# Fitting an antibody to a charged helical surface

Lysine asks two things of a binding partner: a countercharge for its tip and nonpolar cover for its stem. This site on rat Secretoglobin family 2A member 1 mixes lysines with histidines and a methionine, so an antibody Fv must accommodate charged and oily groups side by side.

Target sequence: SGSGCSILDEVIRGTINSTVTLHDYMKLVKPYVHDHFTANAVKQFKQCFLDQTNKTVENVGVMTEAIFNSESCQQPS

Starting binder: VH: QITLKESGPTLVKPTQTLTLTCTVSGFSLTSYNVNWIRQPPGKALEWLGVIRSDGSKYYNAAFMSRLTITKDNSKNQVVLTMNNMDPVDTATYYCARHGTSDNQSAIGYWGQGTLVTVSS VL: DIQMTQSPSSLSASVGDRVTITCKASQDVGVSLAWYQQKPGKAPKLLIYDADDRHTGVPDRFSGSGYGTDFTFTISSLQPEDIATYFCQQDFSYQWTFGQGTKLEIK

This is the structural model for those sequences.
């Protein structure tokens, strides 16, 4: 299950998870961020999630896990 | 054990070219980047440049016109060449590697440094 | 390039004191901020990376915090062996730049 890329899965879950602060999120993505445009994009992206109600973010998580556990996203075990 | 050691002349006359060699041990130059950093007496550290594991190079713009960094992966050597030395270039020169447990660019391993004096 | 400005340039404190040094970046560097200790005649030693992560072997009295442009380095209980100059450095983008340093003395 998952997207097939464990790094992407980690970033997506870190994006959704409201207990991951902007500070911790920027550490998570630091290896892939090398300029101010990318930095601003990922910062704004995470901030949008932090600005949402808990219910909305929970529902995004429910959708994400449903997709990750679907037959379309099954990975060889 | 990871080590870096700078070697080369300690006295250079104005206008001459400085060549310093960094000999590394305990890691491969094909896997890690090596920086050159200097410190004039009593002053702040100045980053000079880096040669990356893939051979790509980045230089401090203030020194770019007279600075060259090269390496020989098989000899474990990184070479700094700086043309047209001036007394203001008197400094301790360090080679250094990033070196946290993850792919971090913070500089965790430093050579002992070599003082280069530029004077008539 | 990104300029790093430290405050104060020097300070004097007693053993056991809490010591705080600040570093301000001229541009947003996110978490990409390191702190170094340098004793006279020695190469710098990495203490903190990624704003608040201690490097291996660094005592827990040393800590960092901050994000973006404003960063703080703290020694929770000053020890005699902590006499040194401390530097911040951004590793967000080339060219790497260092603060001018803070000289710490024990009174």
């Amino acid at each position: 299950s998952g997207s097939g890329c464990s790094i992407l899965d980690e970033v997506i879950r870190g994006t959704i998870n409201s207990t991951v602060t902007l500070h911790d999120y920027m550490k998570l993505v630091k290896p892939y961020v090398h300029d101010h445009f990318t930095a601003n994009a990922v910062k704004q992206f995470k901030q949008c999630f932090l600005d949402q109600t808990n219910k909305t973010v929970e529902n995004v998580g429910v959708m994400t896990e449903a997709i990750f556990n679907s037959e379309s996203c099954q990975q060889p075990s | 054990q990871i080590t870096l050691k700078e070697s080369g002349p300690t006295l250079v006359k104005p206008t001459q070219t400085l060549t310093l060699t960094c000999t590394v041990s305990g890691f491969s130059l094909t896997s890690y980047n090596v920086n050159w950093i200097r410190q004039p007496p009593g002053k702040a550290l100045e980053w000079l440049g880096v040669i990356r594991s893939d051979g790509s190079k980045y230089y401090n713009a203030a020194f770019m016109s007279r600075l060259t960094i090269t390496k020989d992966n098989s000899k474990n050597q990184v070479v700094l060449t700086m043309n047209n030395m001036d007394p203001v270039d008197t400094a301790t020169y360090y080679c250094a590697r990033h070196g946290t447990s993850d792919n971090q660019s913070a500089i965790g391993y430093w050579g002992q440094g070599t003082l280069v004096t530029v004077s008539s | 390039d990104i300029q790093m400005t430290q405050s104060p340039s020097s300070l004097s404190a007693s053993v056991g004191d809490r010591v705080t040094i600040t570093c301000k970046a001229s541009q947003d560097v996110g978490v990409s901020l390191a702190w170094y200790q340098q004793k006279p005649g020695k190469a710098p030693k990495l203490l903190i990376y990624d704003a608040d992560d201690r490097h291996t072997g660094v005592p827990d009295r040393f800590s960092g915090s901050g994000y973006g442009t404003d960063f703080t380095f703290t020694i929770s209980s000053l020890q005699p062996e902590d006499i040194a100059t401390y530097f911040c450095q951004q590793d967000f983008s080339y060219q790497w730049t260092f603060g001018q340093g803070t000289k710490l003395e024990i009174k």

All structures and binding outcomes here are computed, not measured. Binder residues carry H: or L: for the heavy or light chain, and target residues have no prefix. Numbering is sequential along each chain. Each trial mutates the parent sequence, the best design so far.

In the starting model, L:Asp50 and L:Asp91 form salt bridges with Lys30, L:Asp52 and L:Asp53 with Lys27, and L:Asp28 with Lys43. L:Val31 rests against His23, Met26 and Lys27, while L:Phe92 lies over Asp35, His36 and Ala39.

## The light chain along the Lys27 helix

Trial 1 makes L:S32Q, L:A51L and L:D53Q, and predicted affinity is about unchanged. The binder sits differently. Where serine grazed Lys30, L:Gln32 hydrogen-bonds to Asn40 and Gln44 and leans on Lys43. L:Leu51 loses alanine's faint touch on His23, and L:Gln53 trades the Lys27 salt bridge for a hydrogen bond to His23. Gains may offset losses, and the parent sequence stays.

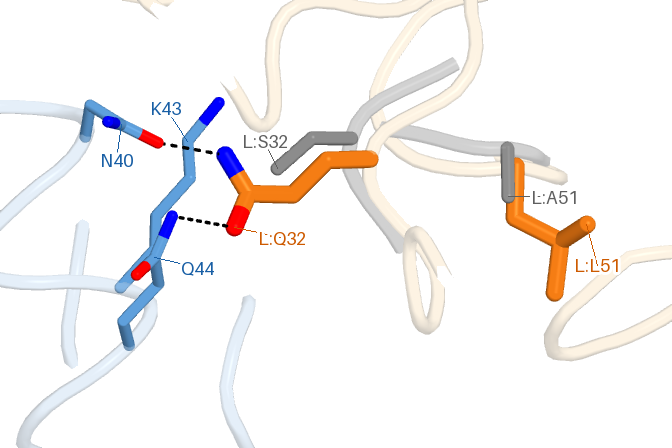
L:S32Q and L:A51L with Asn40, Lys43 and Gln44, the old binder overlaid on the new placement: old side chains gray, new ones orange, target blue. Only one of the repeated predictions is pictured each time, with dashes for its possible hydrogen bonds; the text follows the consensus of the predictions, so the two can differ.

In trial 2, L:V31I with L:D91E is predicted to make a looser binder. The model finds no reliable placement, so the new contacts are unknown. Each mutation adds just one carbon, which suggests that the valine's fit on the helix, the aspartate's reach to Lys30, or both depend on size.

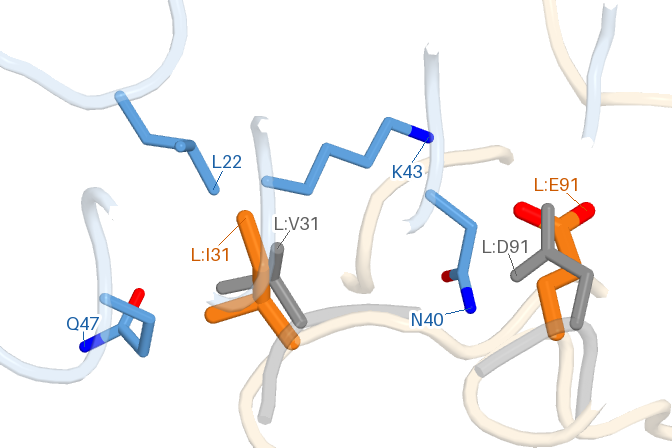
L:V31I and L:D91E, old binder overlaid on new, with Leu22, Asn40, Lys43 and Gln47.

Trial 3 combines L:V31Y, L:D52T and L:F92L, and the predicted call is worse. The binding arrangement becomes uncertain. Tyrosine may crowd the helix, threonine cannot keep the salt bridge to Lys27, and leucine lacks the flat ring that covered His36.

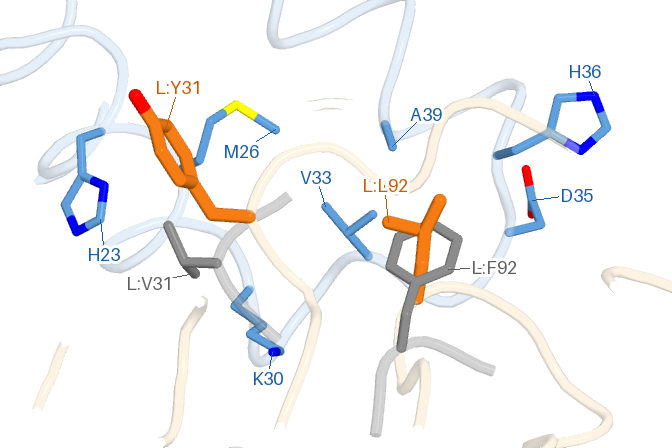
L:F92L and L:V31Y with His23, Met26, Lys30, Val33, Asp35, His36 and Ala39.

## Around Met26, Pro31 and His34

Owing to H:N103Y and L:G30T in trial 4, the modelled complex strengthens. Neither old residue had a lasting contact. Now H:Tyr103 lies against Pro31, a common pairing of aromatic ring and proline, and L:Thr30 offers Met26 a small side chain where glycine had none. L:Phe92 leaves His36 and gains Val33 and His34, and L:Tyr94 also reaches His34. The two mutations share the credit and enter the parent sequence.

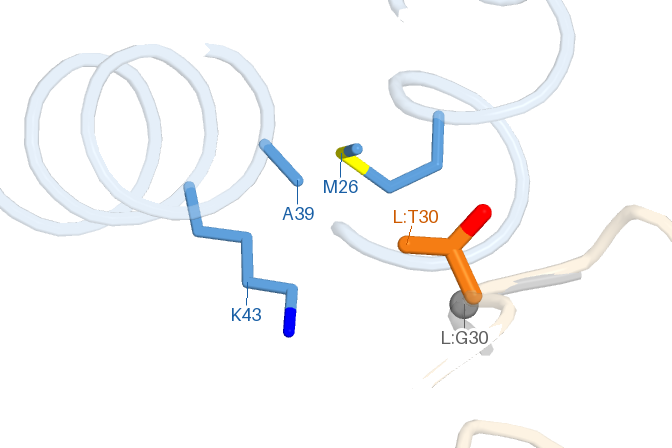
L:G30T with Met26, Ala39 and Lys43.

Consider trial 5, with L:T30Y, L:F92N and L:Y94L: predicted affinity is sharply lowered. No dependable structure emerges. Plausibly, removing the rings at L:92 and L:94 uncovers the His34 loop, while tyrosine is too bulky for threonine's place beside Met26.

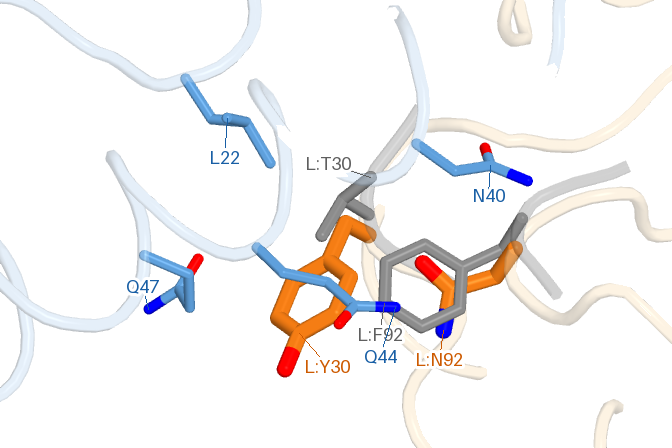
L:F92N and L:T30Y, old binder overlaid on new, with Leu22, Asn40, Gln44 and Gln47.

In trial 6, H:R52F, H:S53I, H:H98S and L:Q95P are expected to make a far looser binder. None of the old residues holds the target, and the new placement is unclear, so contacts offer no explanation. Proline might distort the loop carrying L:Phe92 and L:Tyr94.

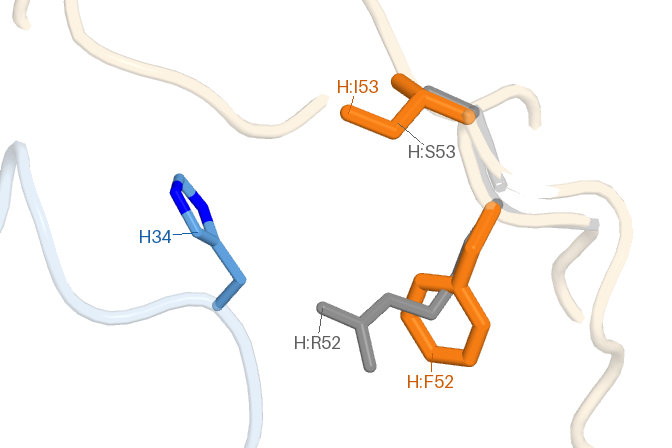
H:R52F and H:S53I, old binder overlaid on new, with His34.

For H:Y103E, H:I107F and L:Q95P in trial 7, the computed verdict is worse. Glutamate gives up tyrosine's contact with Pro31, and the other mutated positions stay off the target. L:Tyr94 also loses His34. The lost packing seems to outweigh a new hydrogen bond from H:Ser105 to Lys30.

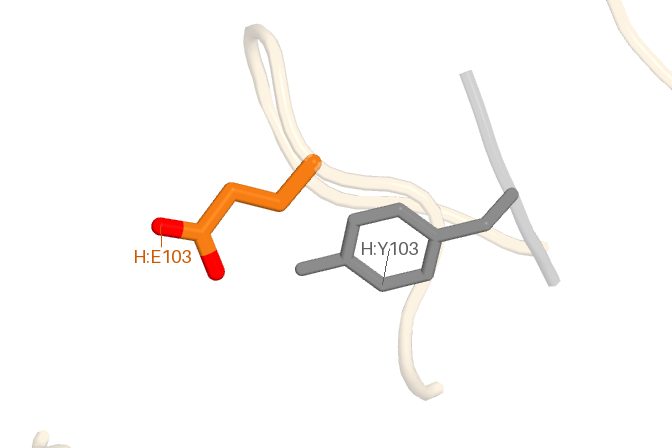
H:Y103E, old binder overlaid on new, with no target residue close enough to draw.

## His23, Lys30 and the third heavy-chain loop

With H:Q104P, H:G108A and L:A51D in trial 8, the complex is predicted to strengthen. Alanine only brushed His23, whereas L:Asp51 hydrogen-bonds to it, a natural role for a carboxylate beside histidine. H:Pro104 drops glutamine's marginal contacts with Lys30 and His34, and H:108 remains out of contact. Both might stiffen their loop, so the hydrogen bond cannot take sole credit. All three mutations carry forward.

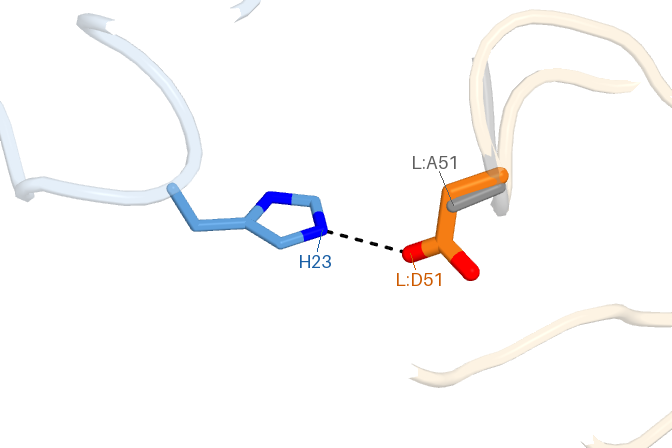
L:A51D with His23.

Trial 9 introduces H:N33A and H:T100E, and predicted affinity falls. Neither position engages the target before or after. H:Tyr103 and L:Tyr94 gain hydrogen bonds to His34, while L:Phe92 loses its packing there and L:Asp50 loses its packing against Lys27. This mixed exchange does not clearly explain the drop.

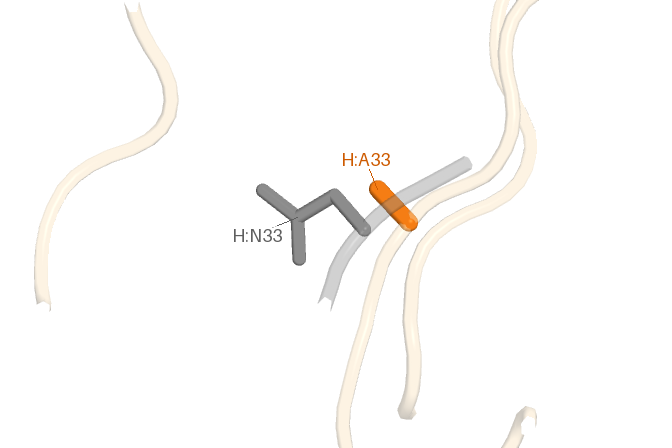
H:N33A, with no target residue close enough to draw.

In trial 10, H:S105Y, L:D50E and L:D91E are predicted to loosen binding. Where serine skimmed Lys30, H:Tyr105 covers Lys30, Pro31 and His34 and adds hydrogen bonds. Yet both glutamates, though still touching Lys30, lose the aspartates' salt bridges, and L:Tyr94 slips off His34. The longer acids probably misplace their charge, a cost that extra contacts do not repay.

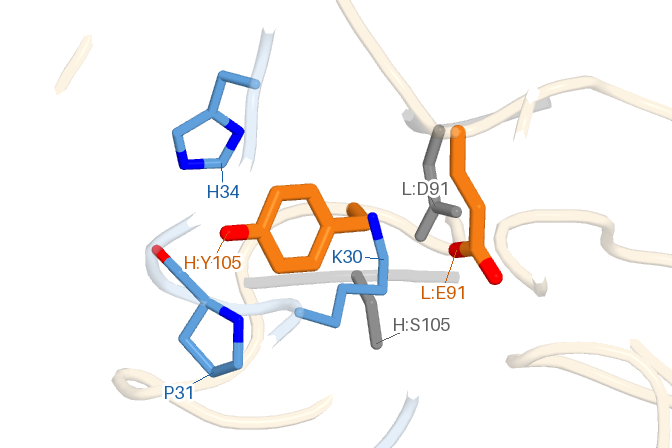
H:S105Y and L:D91E with Lys30, Pro31 and His34.

## The contact loops and their surroundings

Trial 11 brings H:R52F, H:S53I and H:I107L, and the predicted call is no real difference. These positions make no lasting target contact in either form. H:Tyr103 gains packing against His34 and L:Asp51 against His23, while L:Tyr94 loses His34, perhaps an even trade. The parent sequence stays.

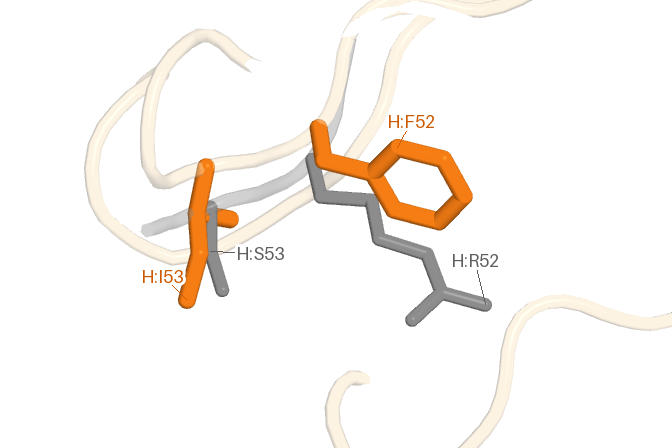
H:R52F and H:S53I, with no target residue close enough to draw.

Owing to L:D28Y, L:T30Y and L:D51G in trial 12, the modelled complex weakens greatly. Its geometry is unresolved, but the mutations remove the acids that paired with Lys43 and His23. Tyrosine again replaces the compact threonine beside Met26, as in trial 5, though neither trial isolates its effect.

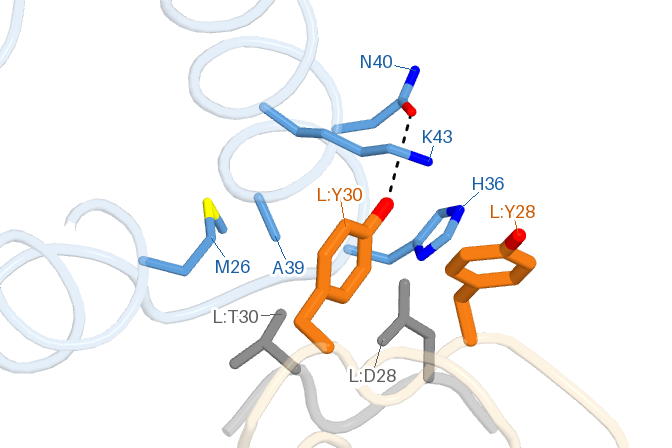
L:T30Y and L:D28Y with Met26, His36, Ala39, Asn40 and Lys43.

Consider H:S53I, H:H98S, H:I107L and L:W96L in trial 13: predicted affinity is slightly raised. Neither the old nor the new side chains keep contact with the target, so any benefit is presumably indirect. All four join the parent sequence. Every heavy-chain mutation from trial 6 has now been tolerated in another combination, which casts suspicion on L:Q95P.

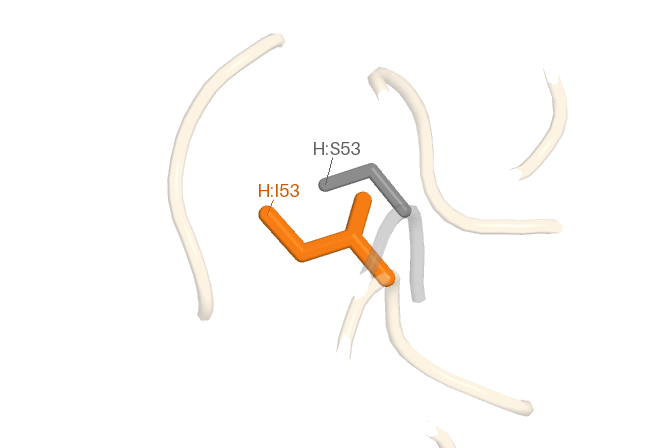
H:S53I, with no target residue close enough to draw.

In trial 14, H:N33A, H:Y58R and H:T100E are expected to make a slightly tighter binder, and they are kept. None of these positions holds the target before or after. Two of the mutations were unfavorable together in trial 9, so the difference may lie in H:Arg58 or in the updated parent sequence.

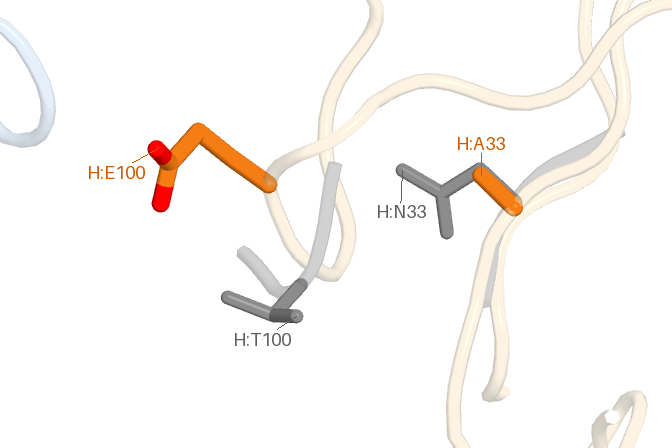
H:N33A and H:T100E, with no target residue close enough to draw.

## Back to Met26 and Lys27

For L:T30L, L:V31E, L:D52N and L:Y94H in trial 15, the computed verdict is far worse. The model cannot place the binder with confidence. Glutamate puts a charge where valine met Met26, and asparagine removes one that paired with Lys27. The side chains at L:30 and L:94, previously against Met26 and His34, also change shape. Any of these could contribute.

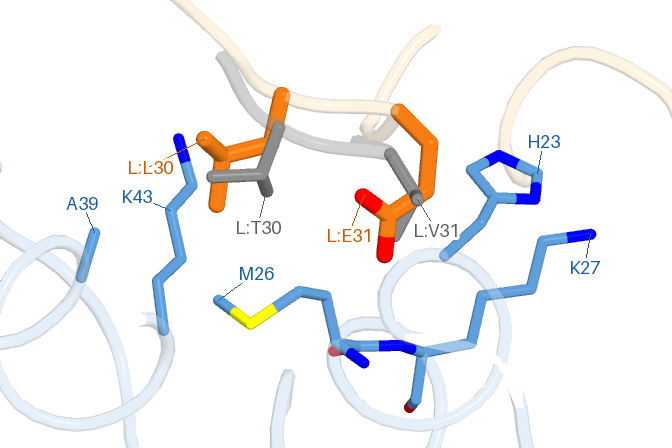
L:V31E and L:T30L with His23, Met26, Lys27, Ala39 and Lys43.

With H:Y103T, L:D52Q and L:D53W in trial 16, the complex is predicted to weaken severely. The new contacts are uncertain, but neither glutamine nor tryptophan can form the old salt bridges to Lys27. Threonine is also probably too small to span Pro31 and His34 as tyrosine does.

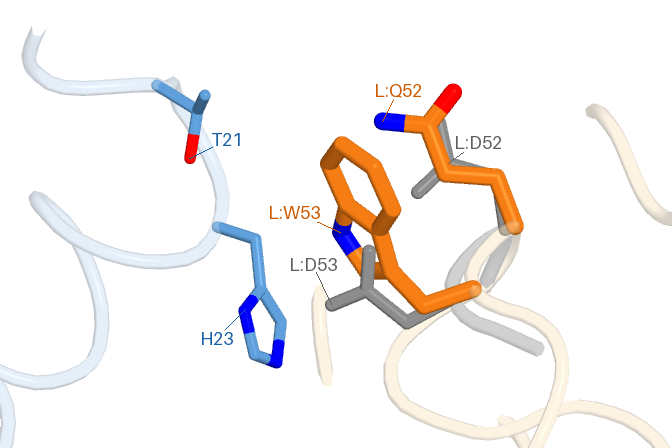
L:D53W and L:D52Q, old binder overlaid on new, with Thr21 and His23.

## What this surface wants

The best design is the parent sequence left by trial 14, which also carries the mutations of trials 4, 8 and 13. It is predicted to bind far better than the start, with moderate confidence in its modelled interface.

Final binder: VH: QITLKESGPTLVKPTQTLTLTCTVSGFSLTSYAVNWIRQPPGKALEWLGVIRIDGSKRYNAAFMSRLTITKDNSKNQVVLTMNNMDPVDTATYYCARSGESDYPSALAYWGQGTLVTVSS VL: DIQMTQSPSSLSASVGDRVTITCKASQDVTVSLAWYQQKPGKAPKLLIYDDDDRHTGVPDRFSGSGYGTDFTFTISSLQPEDIATYFCQQDFSYQLTFGQGTKLEIK

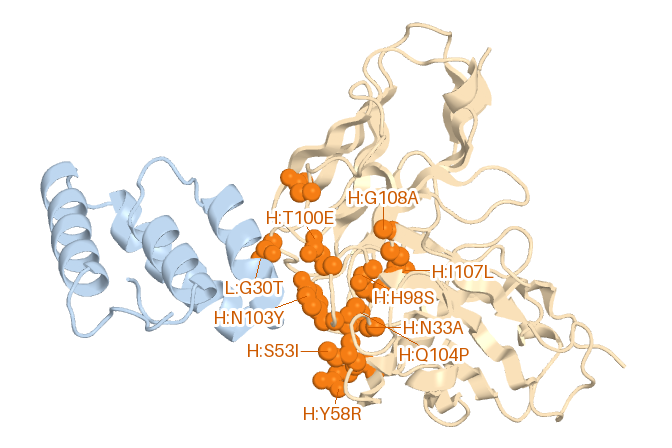
The whole final complex, target pale blue and binder pale orange, with side chains that differ from the start as orange spheres.

The predictions favor an interface carried by the light chain, with short acids facing the lysines: aspartate at L:50 and L:91 for Lys30, at L:52 and L:53 for Lys27, and at L:28 for Lys43. Another at L:51 suits His23. Of these, L:Asp53 appears replaceable, at least when the binder shifts position.

Beside Met26, they favor compact side chains, L:Thr30 and L:Val31, supported by the framework residue L:Tyr67. The stretch from Pro31 to Ala39 suits aromatic rings, supplied by H:Tyr103, L:Phe92 and L:Tyr94.

Because the mutations come in groups, the warnings are inferences. The predictions argue against bulk at L:30 and L:31, charge at L:31, lengthening the acids at Lys30, neutralizing several acids at once, stripping the aromatic rings, and proline at L:95.